Biochemist: What is the target, and where does the binder sit?

Structural biologist: It is a SipL SPOCS domain-containing protein from Bacillota, possibly just one domain of it. The site combines a short helix with surrounding loops, including the stretch near the N-terminus. All structures and binding effects here are computed predictions, not measurements.

Biochemist: The target sequence is MDYIINPIKMGGLVKKVSDNQIKVHLHGRLGVISIPKHLVIPCDNLQEGLETEFYFSYIQVVEDPYDYDSSDMITDHEISPCLLGGKISEVNDTAVKVEIINQLGTIAVPRRWVFTPVPLKEGQNIEFYFSCMQVSR

The starting design, a 67-residue minibinder, is QSERTQRMIKLYMINLKRIFGEKVSEEEQQETIDDFYDFMKDEGLSEELIEEYMEEAEKVIEEAANQ

The two are predicted to dock like this:
């Protein structure tokens, strides 16, 4: 039985800016998200210490992934959650690492942030709601 | 309480069972419990109903620990 997990608006701190990506630490030490700069609004003049806001949900393991359409994620004005897919790339005692479809980024979250009735395993398909990040200061 | 809230409570119960059956830290176990409690508070459940669900959660946790 499929359950829909609604996103919530969350905050994070830009911890690293590289040529093409930023790394954001979620407030509350909930995790780390790395995304391409073009998913940040505005995407110019990014620097460490900026605050971001974005929609993010618990991650759900799924057996039958959809053909997710990441084009709905892109906007230059208002952030809006989009249902995205990905795969678990690593599981350890403290974290689950996920690669988002279409090279849209990577996520590391505590094991409890991933909902499934079965043991966590590398290679599992996941889905979650996610948005572009808006700089909020 | 809404249908969405009921479904999330069920998901939290399933997740509690998995987490307490896994090899995770006591801190993460407690954070899992706290996340569930906070969810119910944010959804506006009465204190009495929250306590009932927390009692159910304790039973689920004991089941996970005894397998």
């Amino acid at each position: 039985m499929d359950y829909i997990i609604n996103p919530i608006k969350m905050g994070g701190l830009v911890k690293k800016v590289s040529d093409n990506q930023i790394k954001v630490h979620l407030h509350g030490r909930l995790g780390v998200i790395s995304i391409p700069k073009h998913l940040v609004i505005p995407c110019d003049n990014l620097q460490e210490g900026l605050e971001t806001e974005f929609y993010f949900s618990y991650i759900q393991v799924v057996e039958d992934p959809y053909d997710y359409d990441s084009s709905d994620m892109i906007t230059d004005h208002e952030i809006s959650p989009c249902l995205l897919g990905g795969k678990i790339s690593e599981v350890n005692d403290t974290a689950v690492k996920v690669e988002i479809i279409n090279q849209l980024g990577t996520i590391a979250v505590p094991r409890r942030w991933v909902f499934t009735p079965v043991p966590l395993k590398e290679g599992q398909n996941i889905e979650f709601y996610f948005s572009c990040m808006q700089v909020s200061r | 309480q809404s249908e969405r809230t009921q479904r999330m409570i069920k998901l939290y119960m399933i997740n509690l069972k998995r987490i307490f059956g896994e090899k995770v830290s006591e801190e993460e176990q407690q954070e899992t419990i706290d996340d569930f409690y906070d969810f119910m508070k944010d959804e506006g459940l009465s204190e009495e109903l929250i306590e009932e669900y927390m009692e159910e959660a304790e039973k689920v946790i004991e089941e996970a620990a005894n397998q």

What does R18D do to it?

Structural biologist: It is predicted to impair binding severely. Arg18, in the binder's first helix, hydrogen-bonds to the backbone of target Arg111, Val114 and Thr116, and lies against Thr116 and Leu120. Aspartate would relieve the like-charge pairing with Arg111, but it is short and cannot donate those bonds, which may be why no reliable binding mode emerges.

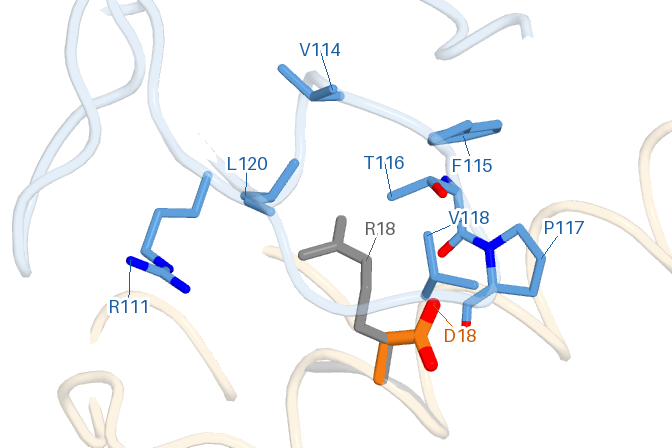
R18D near target Arg111, Val114, Thr116 and Leu120, with the old side chain gray, the new one orange and target residues blue. These views use one predicted model apiece and draw its polar contacts as dashes; the text goes by what most predictions agree on, which may be fewer bonds.

Biochemist: What about E22F/E31D?

Structural biologist: The pair is predicted to destabilize the complex greatly, leaving the binder's placement uncertain. Binder Glu22 forms a salt bridge with target Arg111, and Glu31, in the second helix, with Arg112. One charge disappears and the other loses reach; either could be responsible.

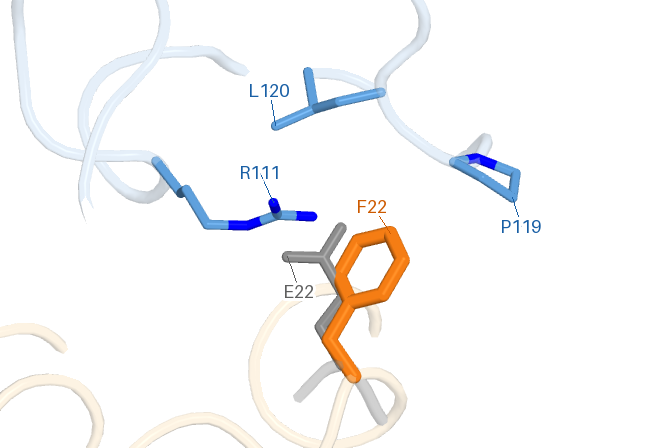
E22F beside target Arg111, Pro119 and Leu120.

Biochemist: And D35N?

Structural biologist: Predicted binding is strongly impaired, with no dependable docking. Asp35, in the binder's second helix, makes a salt bridge to target Arg112. Asparagine is nearly the same size but neutral, so the charge appears to matter.

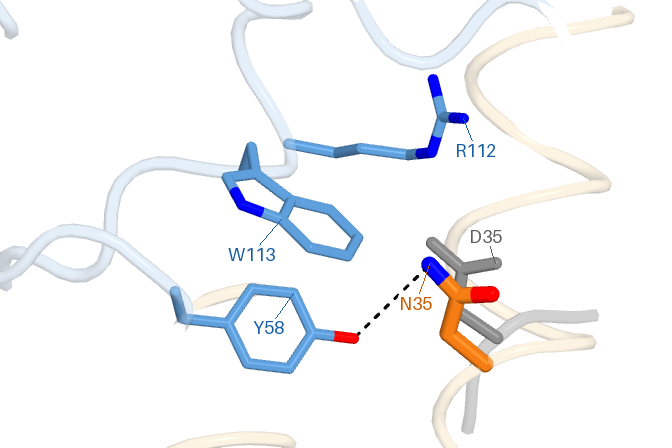
D35N with target Tyr58, Arg112 and Trp113.

Biochemist: How does K10T fare?

Structural biologist: It is predicted to improve binding. Neither side chain at this first-helix position touches the target consistently, so the effect looks indirect. Binder Arg7 gains hydrogen bonds to the backbone of target Tyr3 and Ile4, while binder Leu11 loses contact with Tyr3. Perhaps the helix settles differently against the target's N-terminus. This mutant becomes the parent, the design that further mutations build on.

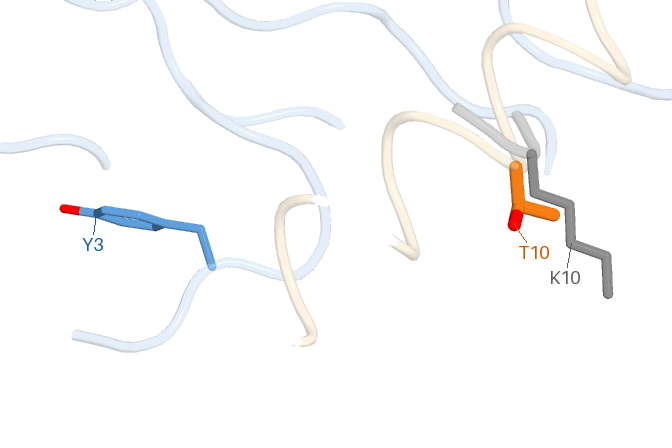
K10T and target Tyr3.

Biochemist: What happens with R4W?

Structural biologist: It is predicted to destabilize the complex substantially. Arg4, near the start of the binder's first helix, rests against target Asn6. The mutant docks differently, with Trp4 against target Met10 and Leu30. The bulky ring may favor that hydrophobic patch or fit the original site poorly.

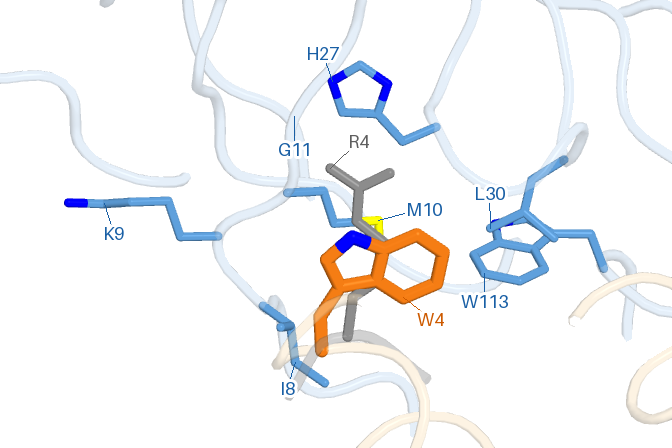
R4W with target residues including Met10, Leu30 and Trp113.

Biochemist: And E28L?

Structural biologist: That is predicted to impair binding, so the parent stays. Glu28, in the binder's second helix, hydrogen-bonds to the backbone of target Arg111 and Arg112. Leucine lies against both arginines but cannot make those bonds, and in this background nonpolar contact apparently does not compensate.

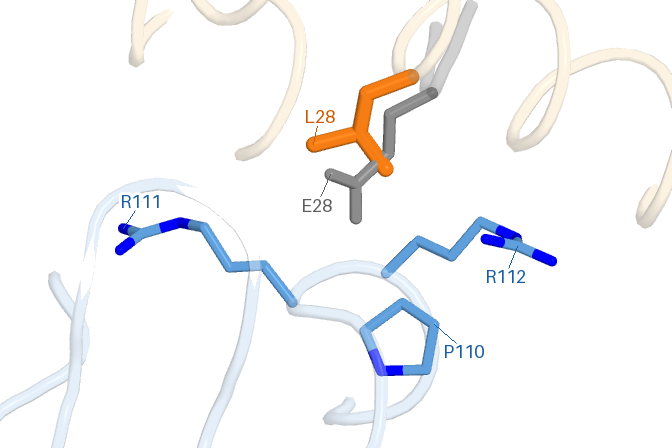
E28L next to target Pro110, Arg111 and Arg112.

Biochemist: What about Y12F/E28L?

Structural biologist: Together they are predicted to stabilize the complex, and both pass into the new parent. Leu28 makes the same trade as before. In the binder's first helix, Phe12 gives up tyrosine's hydrogen bond to target Tyr58 but still nestles against Tyr58 and Phe115. Binder Arg4 also gains contact with target Tyr3, and binder Glu43 a hydrogen bond to target Asn6.

The comparison with E28L alone credits Y12F, at least when Leu28 is present. Losing the hydroxyl may let the ring seat better.

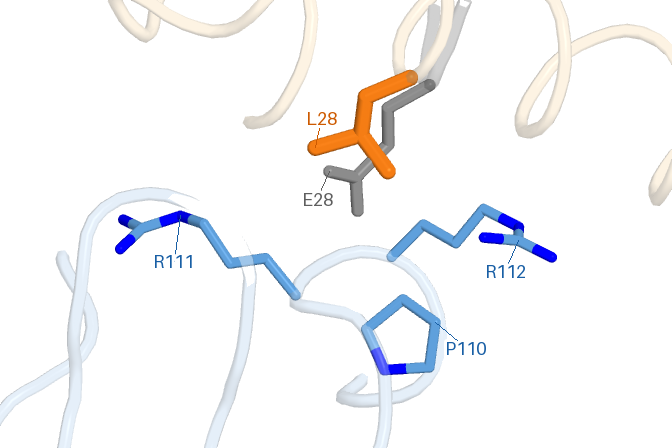
The E28L mutation of Y12F/E28L, with target Pro110, Arg111 and Arg112.

Biochemist: What does N15Y do?

Structural biologist: It is predicted to impair binding drastically, and the binder finds no convincing position. Asn15, in its first helix, hydrogen-bonds to the backbone of target Arg112 and touches Phe115. A large ring probably cannot fit where that small amide does.

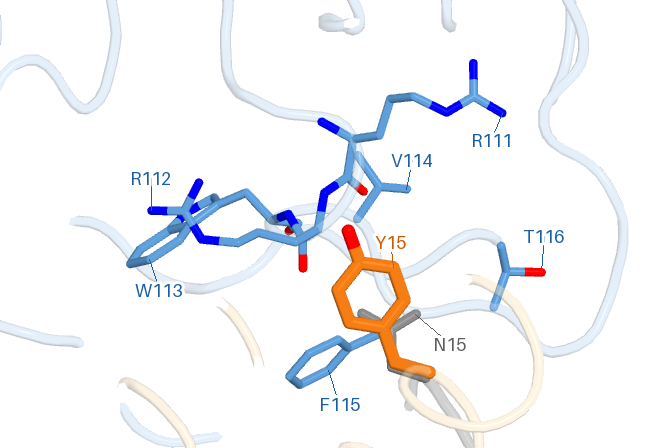
N15Y beside target residues Arg111 through Thr116.

Biochemist: And M8L/Y37F?

Structural biologist: A large destabilization of the complex is predicted. Met8, in the binder's first helix, contacts target Ile5 and Asn6; leucine keeps only Ile5, and binder Arg7 loses its bond to the target's Tyr3 backbone. Position 37, in the second helix, has no stable target contact either way. Leucine's branching could disturb the fit, but Y37F could also affect the binder's own fold.

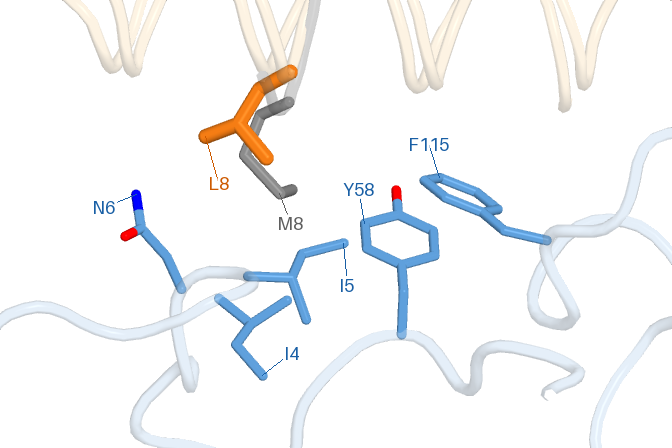
M8L with target Ile5, Asn6, Tyr58 and Phe115.

Biochemist: How about N15K/L28Y?

Structural biologist: This mutant is predicted to impair binding heavily and has no well-defined docking. It replaces the binder's amide against the target's Arg112 backbone with a long cation, and enlarges the side chain lying on Arg111 and Arg112. Repulsion and crowding are both plausible, and cannot be separated here.

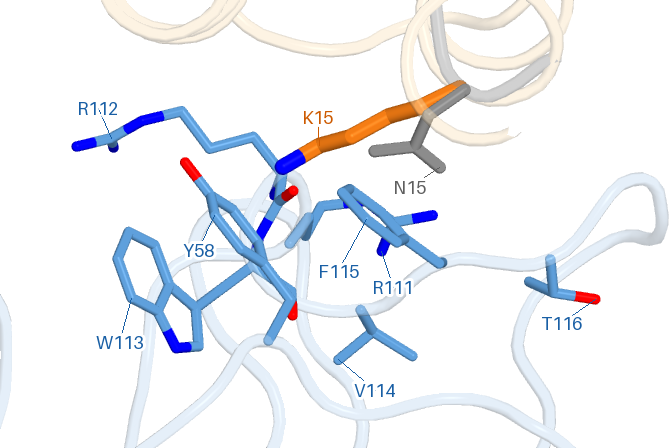
N15K near target Arg111, Arg112 and Phe115.

Biochemist: What comes of R18Y?

Structural biologist: It is predicted to destabilize the complex severely, with no trustworthy arrangement of the chains. Tyrosine offers surface for target Leu120, but its hydroxyl is unlikely to reproduce the binder arginine's bonds to the backbone of Arg111, Val114 and Thr116.

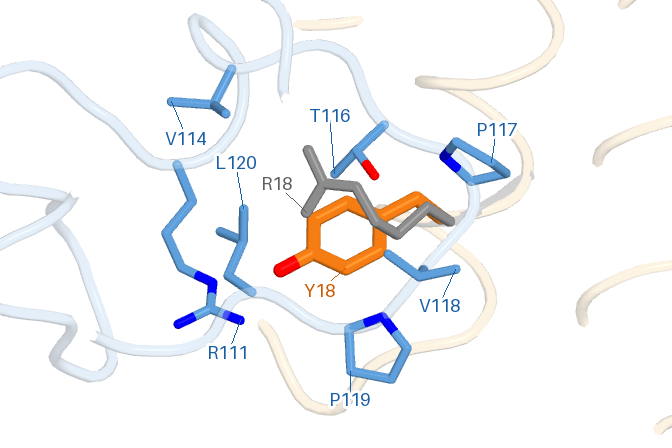
R18Y among target Arg111, Val114, Thr116 and Leu120.

Biochemist: And R18M/F39H?

Structural biologist: Binding is predicted to be badly impaired, and the placement is unresolved. Methionine resembles the stem of binder Arg18 but lacks its hydrogen-bonding head. Phe39, in the binder's second helix, only grazes target Asn6. The other mutants at position 18 make R18M the likelier cause, though F39H may contribute.

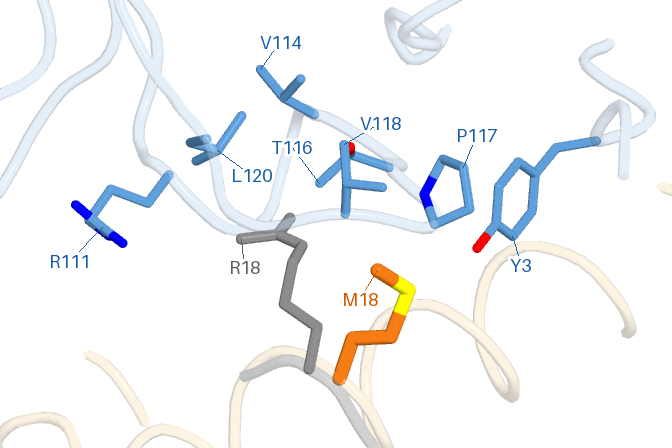
R18M with target Arg111, Val114, Thr116 and Leu120.

Biochemist: What about N15E/L28E?

Structural biologist: It is predicted to destabilize the complex sharply, again without a reliable binding mode. Earlier designs dock with Glu28, so suspicion falls on binder position 15. Glutamate might seem suited to the nearby target arginines, but it is longer than asparagine and cannot donate a hydrogen bond to the Arg112 backbone.

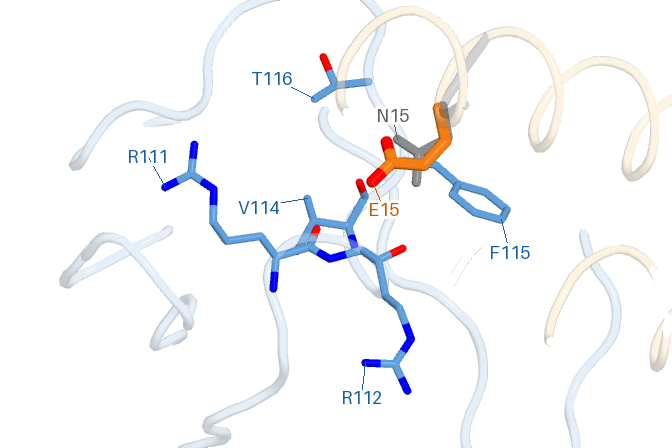
N15E near target Arg111, Arg112 and Phe115.

Biochemist: And E22I?

Structural biologist: On its own, it is predicted to impair binding greatly and leaves the docking in doubt. It removes the salt bridge from the binder's first helix to target Arg111. That acid may also offset the repulsion between Arg111 and binder Arg18, which neither isoleucine nor the earlier phenylalanine could do.

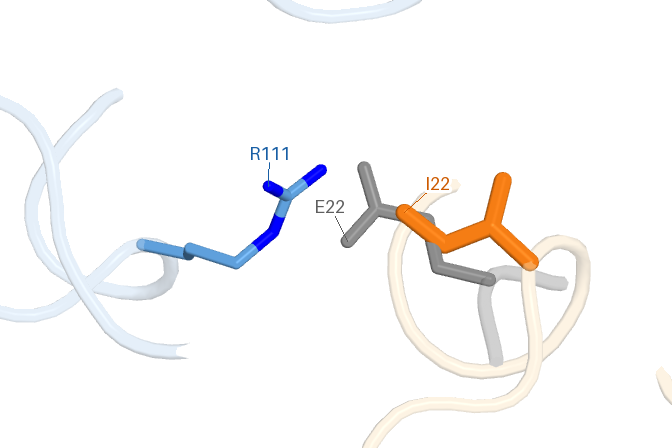
E22I and target Arg111.

Biochemist: What does F12M do?

Structural biologist: It is predicted to destabilize the complex considerably. Methionine still touches target Tyr58 and Phe115, although binder Glu43 loses its bond to target Asn6. The contacts do not fully explain so large an effect; a flat, rigid ring may simply fit these aromatics better than a flexible chain.

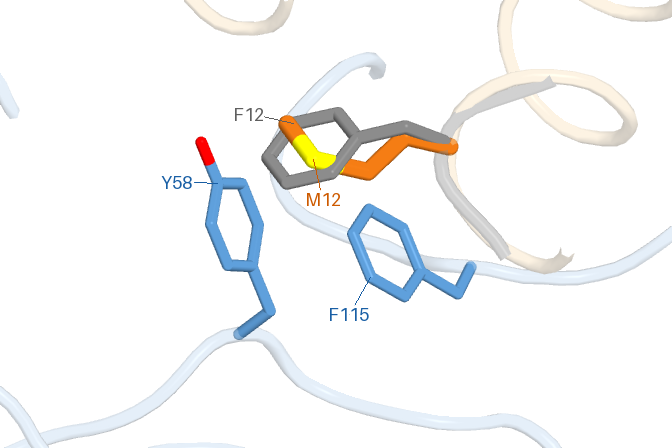
F12M with target Tyr58 and Phe115.

Biochemist: How does V24I fare?

Structural biologist: It is predicted to improve binding markedly, and becomes the parent. Val24, in the loop between the binder's helices, only brushes target Asp93 and Arg111. Isoleucine sits against both, and binder Arg4 gains contact with target Ile4. The extra carbon probably fills a gap, since even charged residues have nonpolar stems to lean on.

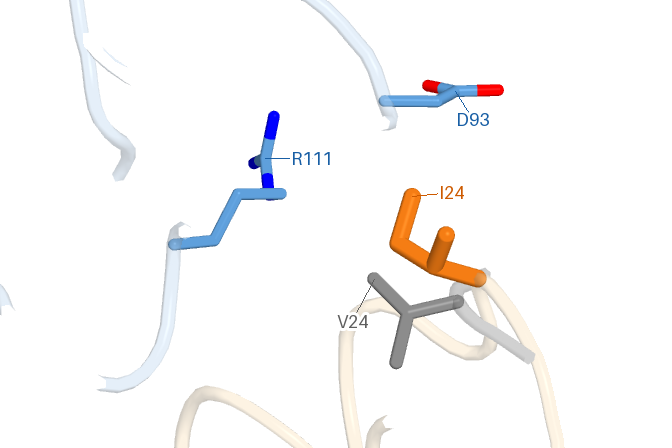
V24I beside target Asp93 and Arg111.

Biochemist: And R7K/D35E?

Structural biologist: The pair is predicted to impair binding. In the parent, binder Arg7 touches target Ile4 and hydrogen-bonds to its backbone. Lysine makes no lasting contact, and binder Arg4 loses target Tyr3, Ile4 and Ile5.

Binder Glu35 keeps aspartate's salt bridge to target Arg112 and its hydrogen bond to Tyr58, and adds packing against those residues and Trp113. Binder Leu11 also gains target Ile5, and binder Asn15 a bond to the target's Thr116 backbone. The losses along the target's N-terminus seem to outweigh these gains, but neither mutation is tested alone.

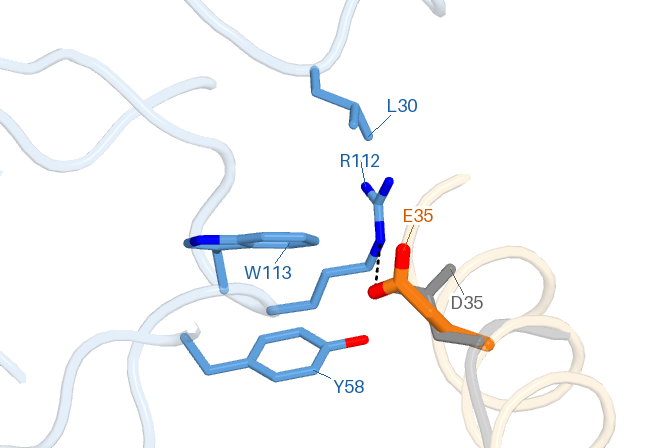
D35E with target Tyr58, Arg112 and Trp113.

Biochemist: Which design is best overall?

Structural biologist: The one carrying K10T/Y12F/V24I/E28L. It is predicted to bind far better than the starting design, with a confidently modelled interface. Its sequence is QSERTQRMITLFMINLKRIFGEKISEELQQETIDDFYDFMKDEGLSEELIEEYMEEAEKVIEEAANQ

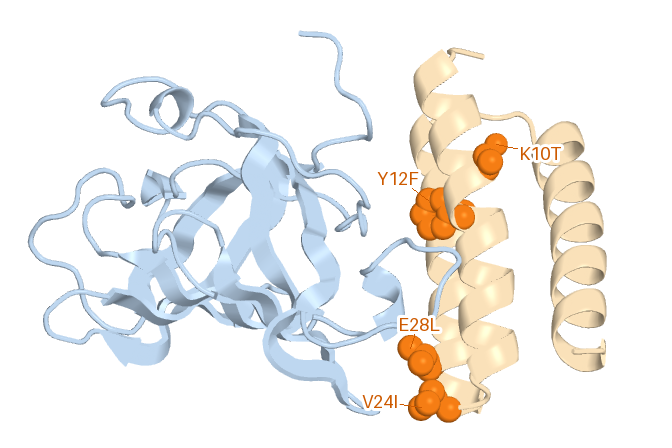
The whole final complex, target pale blue and binder pale orange, with side chains that differ from the start as orange spheres.

Biochemist: So what does this target want from a binder?

Structural biologist: The predictions favor precise hydrogen bonding to its exposed backbone from Arg111 to Thr116, supplied by binder Arg18 and the compact Asn15. They also favor acids around its arginines: binder Glu22 for Arg111, and Asp35 for Arg112, alongside Glu31.

For packing, they favor an aromatic ring at binder position 12 against target Tyr58 and Phe115, and isoleucine at 24 against Asp93 and Arg111. Leucine at 28 is supported only alongside Phe12. Binder Arg4, Arg7 and Met8 hold the target's N-terminal stretch, apparently helped indirectly by Thr10, though the evidence for Arg7 and Met8 comes from paired mutations.

The predictions argue against replacing binder Arg18, putting a larger or charged residue at 15, neutralizing the acids at 22 or 35, and introducing tryptophan at 4 or methionine at 12.